Reading edits to a minibinder

The target is the IrrE N-terminal-like domain-containing protein from Leucobacter.

Target sequence: MHRLDRYAQHLGVTVERTPDLDPRFPGDYSHRSRHVRVLDGMTQVKTRSVLAHELGHASYGDEPIQCPRAAERMERRADEWAAHFLIDTTEYRLAEQRYGENLEWLAHELGVLPRLVRAYRRTLRRVGGTVCVEPDPSSLIEHLCFDADP

Starting binder: GVNVAAYSDAEIEAILDDLVDDADLFAELYGEFDEDGEPSERARRRARELYEGARDHWRANRRSPEGRDLIAHFLQKFAELYPDEWEELARRR

Backbone model:
């Protein structure tokens, strides 16, 4: 059994494979029902990446949000969670030494979608910086919407 | 298991040629789709660049142990991730 299936069981989250999803949105998570759906018939790389992303939402208890900026941050957070679940730090360093920063070569080597490699690399910048602050789960800043950014 | 090291240089090059020739068929494996569920033009370009890059690297570096190892490892990873597609490529050899 894959690590993802065991983690879903640990969370009390049910997982369904279904042909009845829009391919542009091949997974979803309902926090109300603790249920993940994943589009059937995808490759194992895509399936693993999509399932991990939805379990990221489950891990944070994510619910629908109407503010576009907050929704984007929620999606990035789910991708970052999935990237750390699926990508081993040692394997990433070896892959980068071998292939450089080529996103597609790295994704091929690590067996995940390129967007998860991108998400992983974003977290390395935060960890490698002089200030690394774990997000407070109760923070309200992600729920605020503003007309413009500076 | 699949042992890519068992293939000859000619077989490796033929497999890489097939991957490049069929790159659009593998664009679905890298996960960007348009509204109709078809691989996006960006996904198709990425697949071509990946497999052309692998073939170019092989042609430039197959005389060095490091170059040979990189491509052997690349193909072994492909076979692990996409076993049905690998079986079709291997059947041609």
């Amino acid at each position: 059994m894959h690590r993802l299936d065991r983690y879903a069981q640990h969370l009390g989250v049910t997982v369904e494979r279904t042909p009845d999803l829009d391919p542009r949105f091949p997974g979803d998570y309902s926090h109300r029902s603790r249920h993940v759906r994943v589009l059937d018939g995808m490759t194992q790389v895509k399936t693993r990446s999509v399932l991990a992303h939805e379990l990221g939402h489950a891990s944070y208890g994510d619910e629908p949000i109407q503010c576009p900026r907050a929704a984007e941050r929620m999606e990035r957070r789910a991708d970052e969670w999935a990237a750390h679940f699926l990508i081993d730090t040692t394997e990433y360093r070896l892959a980068e030494q071998r292939y450089g920063e080529n996103l597609e070569w790295l994704a091929h080597e690590l067996g995940v979608l390129p967007r998860l490699v991108r998400a992983y690399r974003r977290t390395l910048r935060r960890v490698g910086g002089t200030v690394c602050v774990e997000p407070d789960p109760s923070s309200l800043i992600e729920h605020l919407c503003f007309d413009a950014d500076p | 298991g699949v042992n890519v090291a068992a293939y000859s240089d000619a077989e490796i090059e033929a497999i890489l040629d097939d991957l490049v020739d069929d790159a659009d068929l593998f664009a679905e494996l890298y996960g960007e789709f348009d509204e109709d569920g078809e691989p996006s033009e960006r996904a198709r370009r990425r697949a071509r660049e990946l497999y052309e890059g692998a073939r170019d690297h092989w042609r430039a570096n197959r005389r060095s142990p490091e170059g040979r190892d990189l491509i052997a490892h690349f193909l072994q990873k492909f076979a692990e991730l996409y076993p049905d597609e690998w079986e079709e490529l291997a059947r041609r050899r």

All structures and binding effects here are computed, and only experiments could confirm them.

Problem: The starting binder is our parent sequence, a role that passes to any design that improves on it. What does F33->V do in a binder loop?

Solution: It gives a predicted gain and is carried forward. F33 lies against target K46, whereas valine meets target P23 and R24. The smaller, branched side chain may fit better beside that target loop.

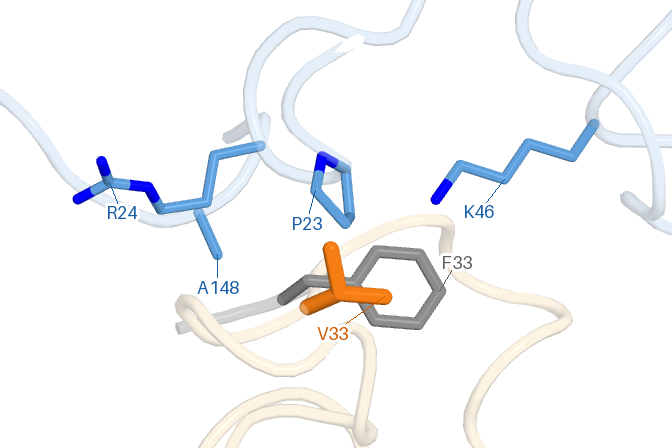
F33->V near target P23, R24 and K46, with the old side chain gray, the new one orange and the target blue. Throughout, dashed lines are the polar contacts of just the one model drawn; some don't hold up in repeat predictions, and the text doesn't count them.

Problem: What about L29->F in helix 1 with E32->L in the following loop?

Solution: The predicted loss is large. L29 only grazes target V45, L113 and P114, and E32 has no steady partner, yet the edited binder cannot be placed confidently. Extra hydrophobic bulk may be unwelcome, but either edit could be responsible.

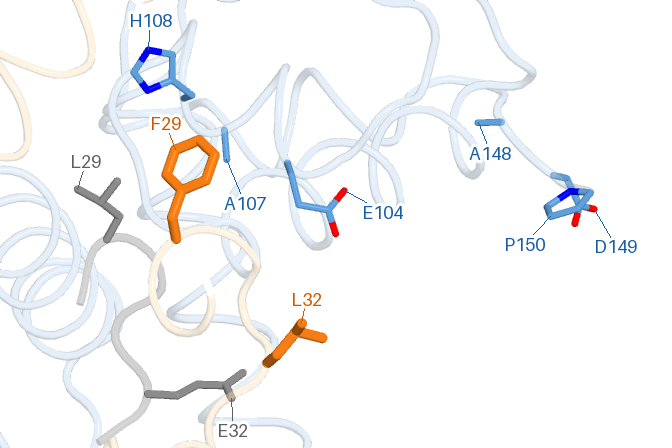
L29->F and E32->L with target E104, A107, H108 and A148 to P150.

Problem: How does L70->Y fare in helix 3?

Solution: A predicted loss follows. Both side chains rest on target R98, Y99 and W105, so the contacts do not explain it. Perhaps the rigid ring fits less comfortably than leucine.

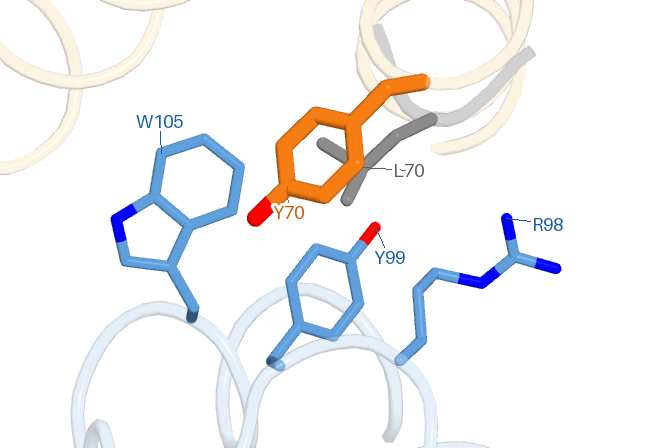
L70->Y beside target R98, Y99 and W105.

Problem: Suppose L70->Y comes with V33->W?

Solution: This design shows a large predicted loss. W33 leaves target P23 and R24 for P26 and K46, while Y70 keeps target Y99 and W105 but misses R98. Since L70->Y alone costs less, the bulky tryptophan probably adds to the harm.

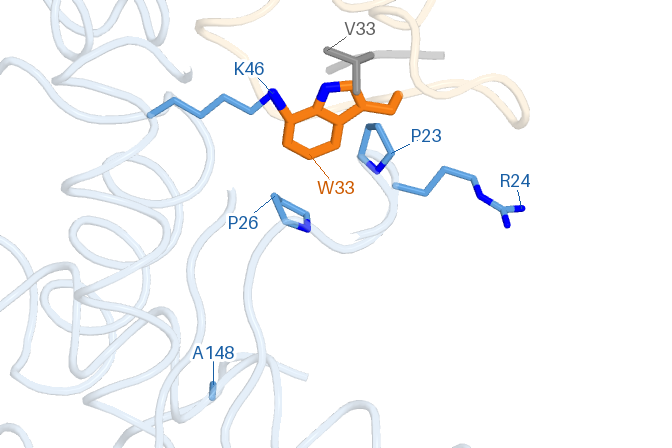
V33->W with target P23, R24, P26 and K46.

Problem: What comes of V33->F together with G53->E in helix 2?

Solution: The result is a predicted loss. F33 keeps valine's partners and adds target K46. E53 packs against and hydrogen-bonds to target W105, which glycine only brushes. More contact need not mean a better fit. The first design suggests that phenylalanine is part of the cost, leaving glutamate's effect unclear.

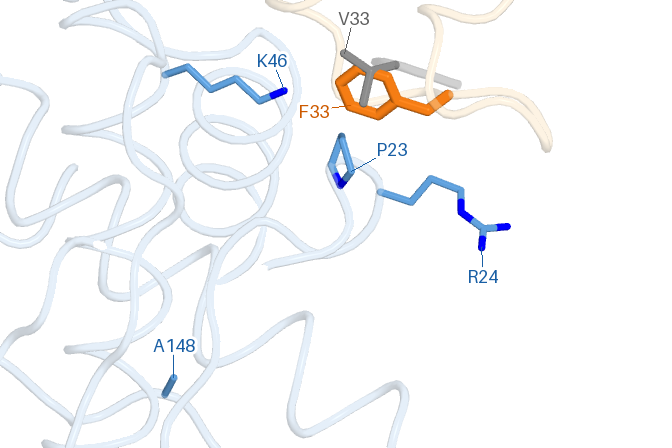
V33->F among target P23, R24 and K46.

Problem: Can the binder take F74->Y in helix 3 and Y82->K in the loop beyond?

Solution: The pair brings a large predicted loss. In the parent sequence, F74 sits on target W105 and H108, with a backbone hydrogen bond to H108, and Y82 covers target T43 and V45. Afterwards, no reliable binding arrangement emerges. A buried hydroxyl or a charge replacing a ring could each be costly.

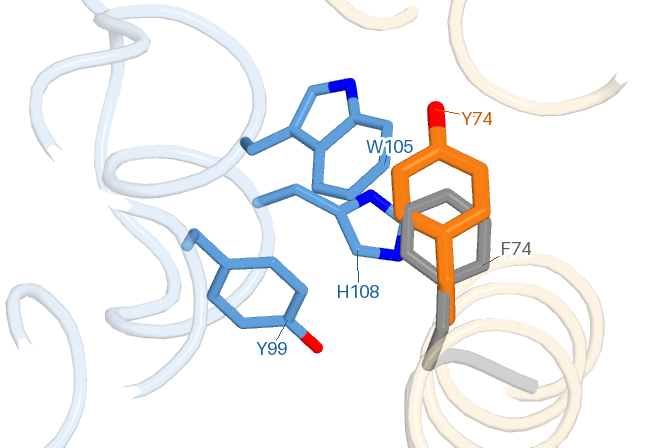
F74->Y beside target Y99, W105 and H108.

Problem: What happens with F78->L and L81->M, both in helix 3?

Solution: We get a predicted loss. L78 still meets target H108. M81 keeps target G111 but gives up leucine's packing on V45 and backbone hydrogen bond to Q44. Binder I71 gains target W105, but binder V33, H73 and K77 lose contact with target R24, E109 and H108, respectively. Shape seems to matter even among hydrophobic residues, though the edits are not separated.

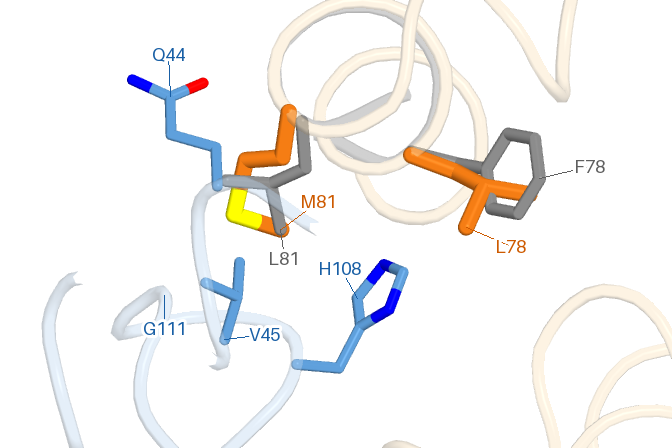
F78->L and L81->M with target Q44, V45, H108 and G111.

Problem: What do E32->D in the loop and E88->R in helix 4 do?

Solution: They yield a predicted gain, and both enter the parent sequence. Neither position touches the target steadily, before or after. Elsewhere, binder E28 gains target K46 and binder L29 settles on target V45 and K46, while binder V33 loses target R24. The benefit may be indirect, through the binder's shape or charge.

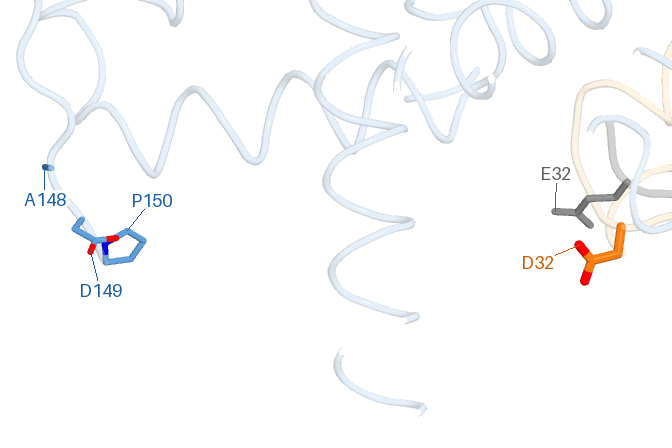
E32->D with target A148, D149 and P150.

Problem: Where does L70->V leave us?

Solution: Predicted binding is essentially unchanged, so leucine stays. Valine holds target Y99 and W105 but falls short of R98. That contact appears dispensable, and this site seems to accept a smaller aliphatic side chain more readily than tyrosine.

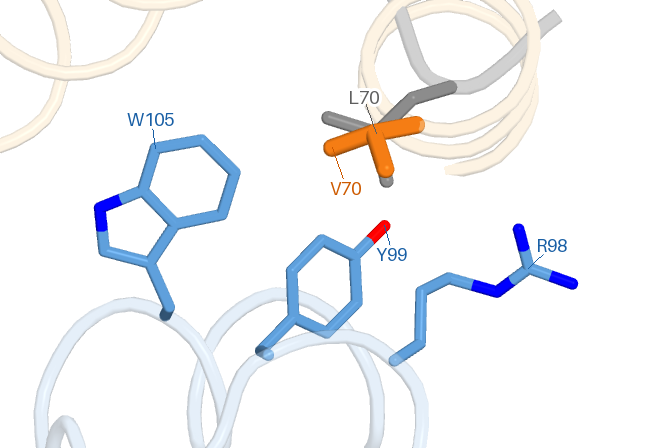
L70->V beside target R98, Y99 and W105.

Problem: How about L29->D in helix 1 with E35->R in the loop?

Solution: A predicted gain results, and both edits are kept. Like leucine, D29 touches target V45 and L113, but it trades K46 for packing and a hydrogen bond with T43, whose hydroxyl suits a carboxylate. Position 35 meets target R24 either way. Binder E28 also reaches target T43, binder K77 hydrogen-bonds to target E109's backbone, and binder Y82 loses target V45. The bond to T43 may help, but neither edit is tested alone.

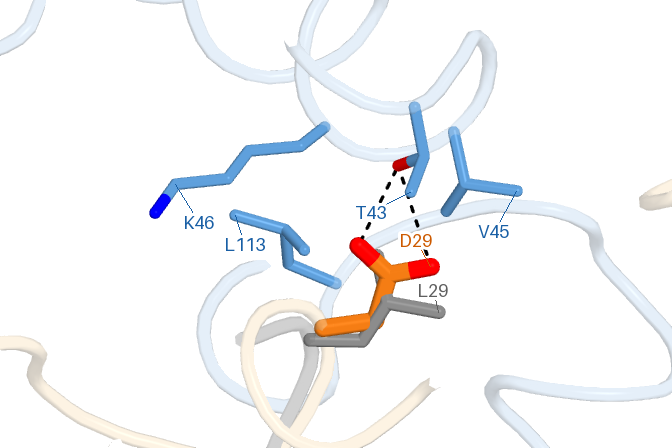
L29->D among target T43, V45, K46 and L113.

Problem: What follows from R35->I in the loop and K77->P in helix 3?

Solution: A large predicted loss does. R35 lies against target R24, and K77 spans target H108 and E109, bonding to the latter's backbone. With the edits, the binder's placement becomes uncertain. Proline lacks the amide hydrogen a helix needs, making it the likelier culprit, though isoleucine may contribute.

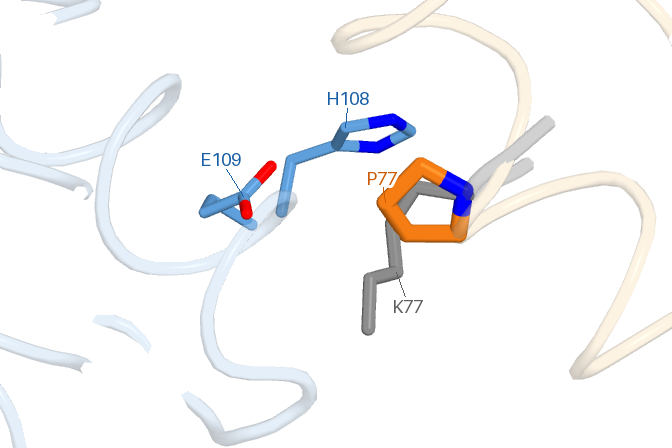
K77->P overlaid on the parent sequence's pose, beside target H108 and E109.

Problem: What is the effect of E28->I in helix 1 with Y82->L in the loop after helix 3?

Solution: Here the predicted loss is large. I28 only skims target T43 and K46, where glutamate packs, and L82 loses tyrosine's hold on T43. Binder D29, Y30 and L81 also lose target L113, E104 and H108, respectively. Both original residues may help seat the binder around T43.

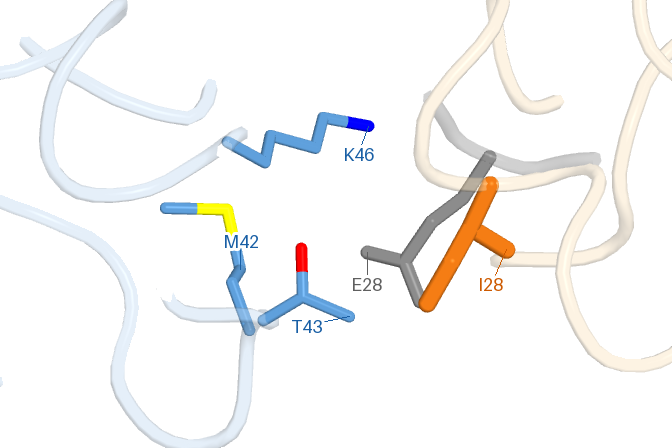
E28->I near target M42, T43 and K46.

Problem: How does K77->Q compare?

Solution: It makes no appreciable predicted difference, and lysine remains. Glutamine keeps the packing on target H108 and E109 and hydrogen-bonds to both backbones, where lysine bonds only to E109's. A long polar side chain appears sufficient without the charge.

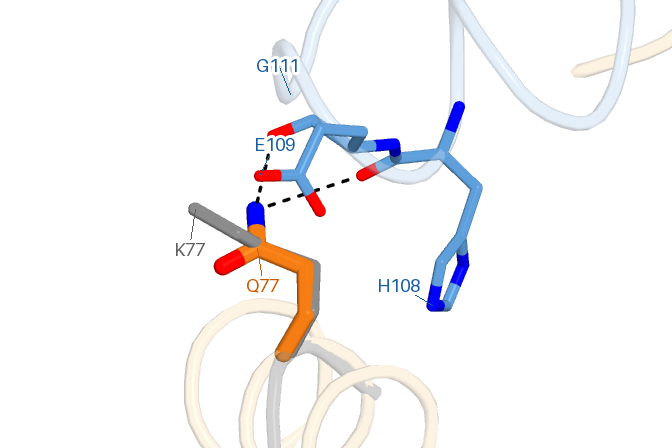
K77->Q with target H108, E109 and G111.

Problem: What if R46->S in helix 2 accompanies E80->D in helix 3?

Solution: The prediction is level, so neither is kept. Serine still touches target E104 but gives up arginine's salt bridge to it, while removing a positive charge near target R118. Those effects may cancel. D80 preserves the backbone hydrogen bond to target Q44.

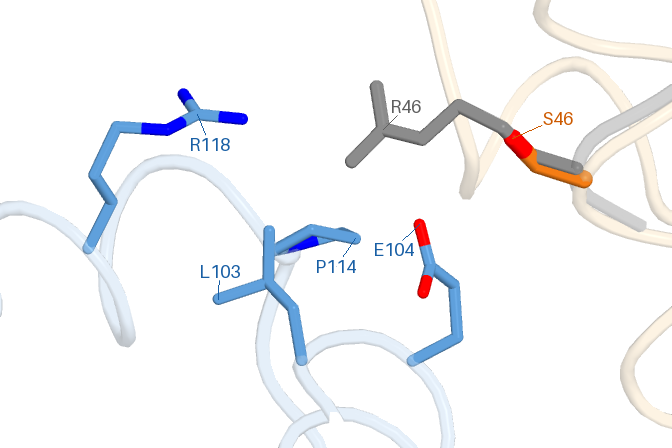
R46->S near target L103, E104, P114 and R118.

Problem: What do we expect from R35->E in the loop and H57->L in helix 2?

Solution: They produce a large predicted loss. R35 rests on target R24 and H57 just grazes target W105, whereas the edited binder has no trustworthy placement. Earlier parent sequences bind in the model with E35, so suspicion falls on leucine or the combination.

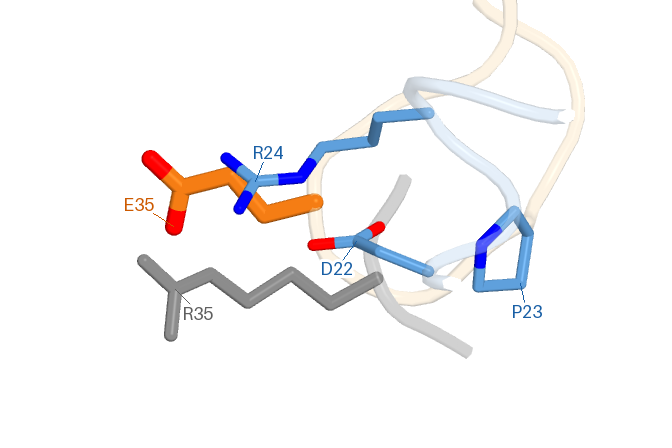
R35->E overlaid on the parent sequence's pose, beside target D22, P23 and R24.

Problem: How do D34->T in the loop and R46->K in helix 2 fare?

Solution: There is neither predicted gain nor loss, and the parent sequence stands. Position 34 remains at the fringe of target P23 and R24. Binder K46 packs on target E104 without arginine's salt bridge or close approach to target R118, again suggesting that the bridge offers little net benefit.

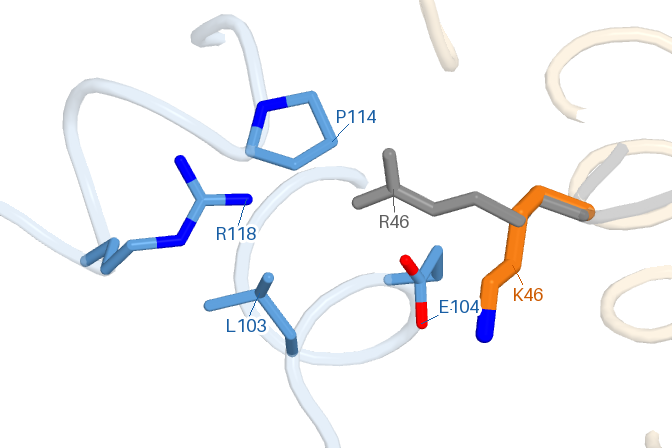
R46->K near target L103, E104, P114 and R118.

Problem: What does G37->L do in the same loop?

Solution: It leads to a predicted loss. Leucine packs on target P23, which glycine scarcely reaches, but binder D29, V33 and R35 lose target L113, P23 and R24, respectively. The loop may need glycine's flexibility or small size to seat these neighbors.

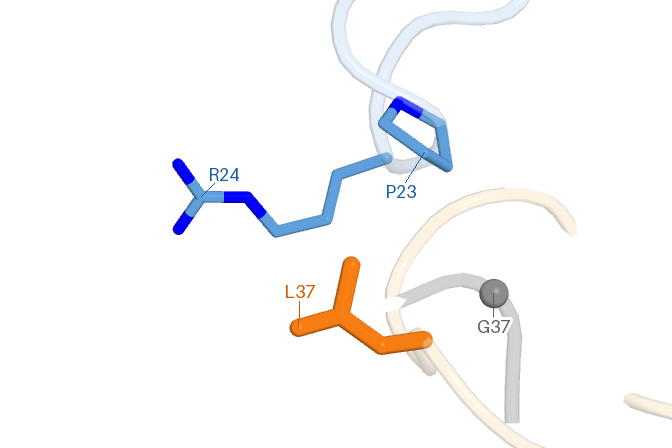
G37->L beside target P23 and R24.

Problem: What about D34->E, also in that loop?

Solution: Predicted binding holds steady, and aspartate stays. Either acid makes only glancing contact with target P23 and R24, so the extra length apparently finds nothing useful.

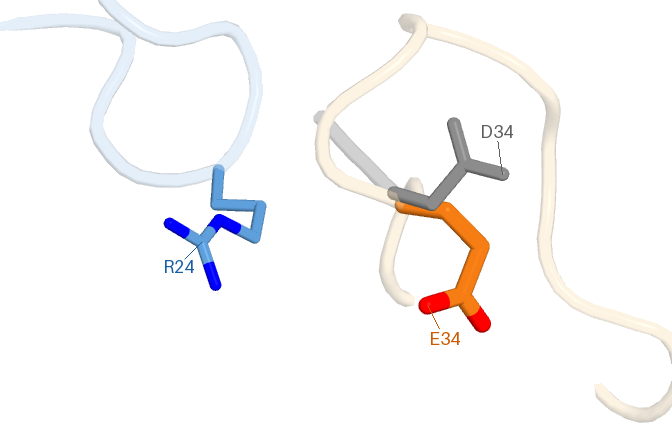
D34->E beside target R24.

The best design carries L29->D, E32->D, F33->V, E35->R and E88->R. It shows a large predicted gain over the start, with a confidently modelled interface.

Final binder: GVNVAAYSDAEIEAILDDLVDDADLFAEDYGDVDRDGEPSERARRRARELYEGARDHWRANRRSPEGRDLIAHFLQKFAELYPDEWERLARRR

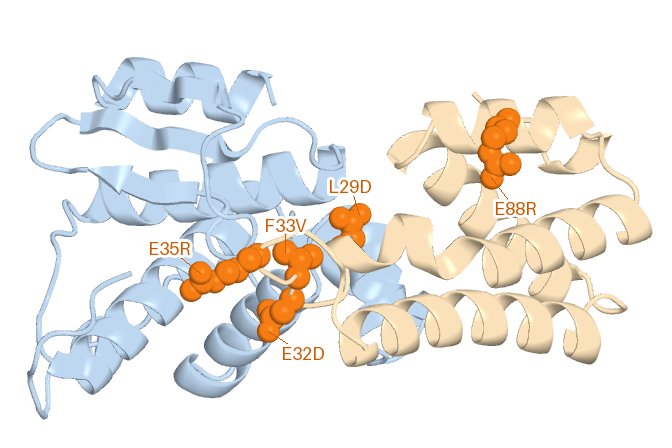
The final complex, with the target pale blue, the binder pale orange and the changed side chains as orange spheres.

What does this target want? The predictions favor keeping the binder's hydrophobic face, where L50, A54, L70 and F74 surround target W105, and F74, F78 and L81 meet target H108. Position 70 suits leucine or valine over tyrosine. Alongside, binder H73 hydrogen-bonds to target R98 and E109, and lysine or glutamine serves at binder position 77.

Around target T43 to K46, the predictions favor binder E28, D29, L81 and Y82, although these are judged only through paired edits. Beside target P23 and R24, they favor a compact valine at binder position 33 and glycine at 37, with R35 in the best design. Binder positions 34 and 46 tolerate the alternatives tried. The predictions argue against bulk at binder positions 33 and 37, probably against proline in helix 3, and against adding a contact at the expense of its neighbors.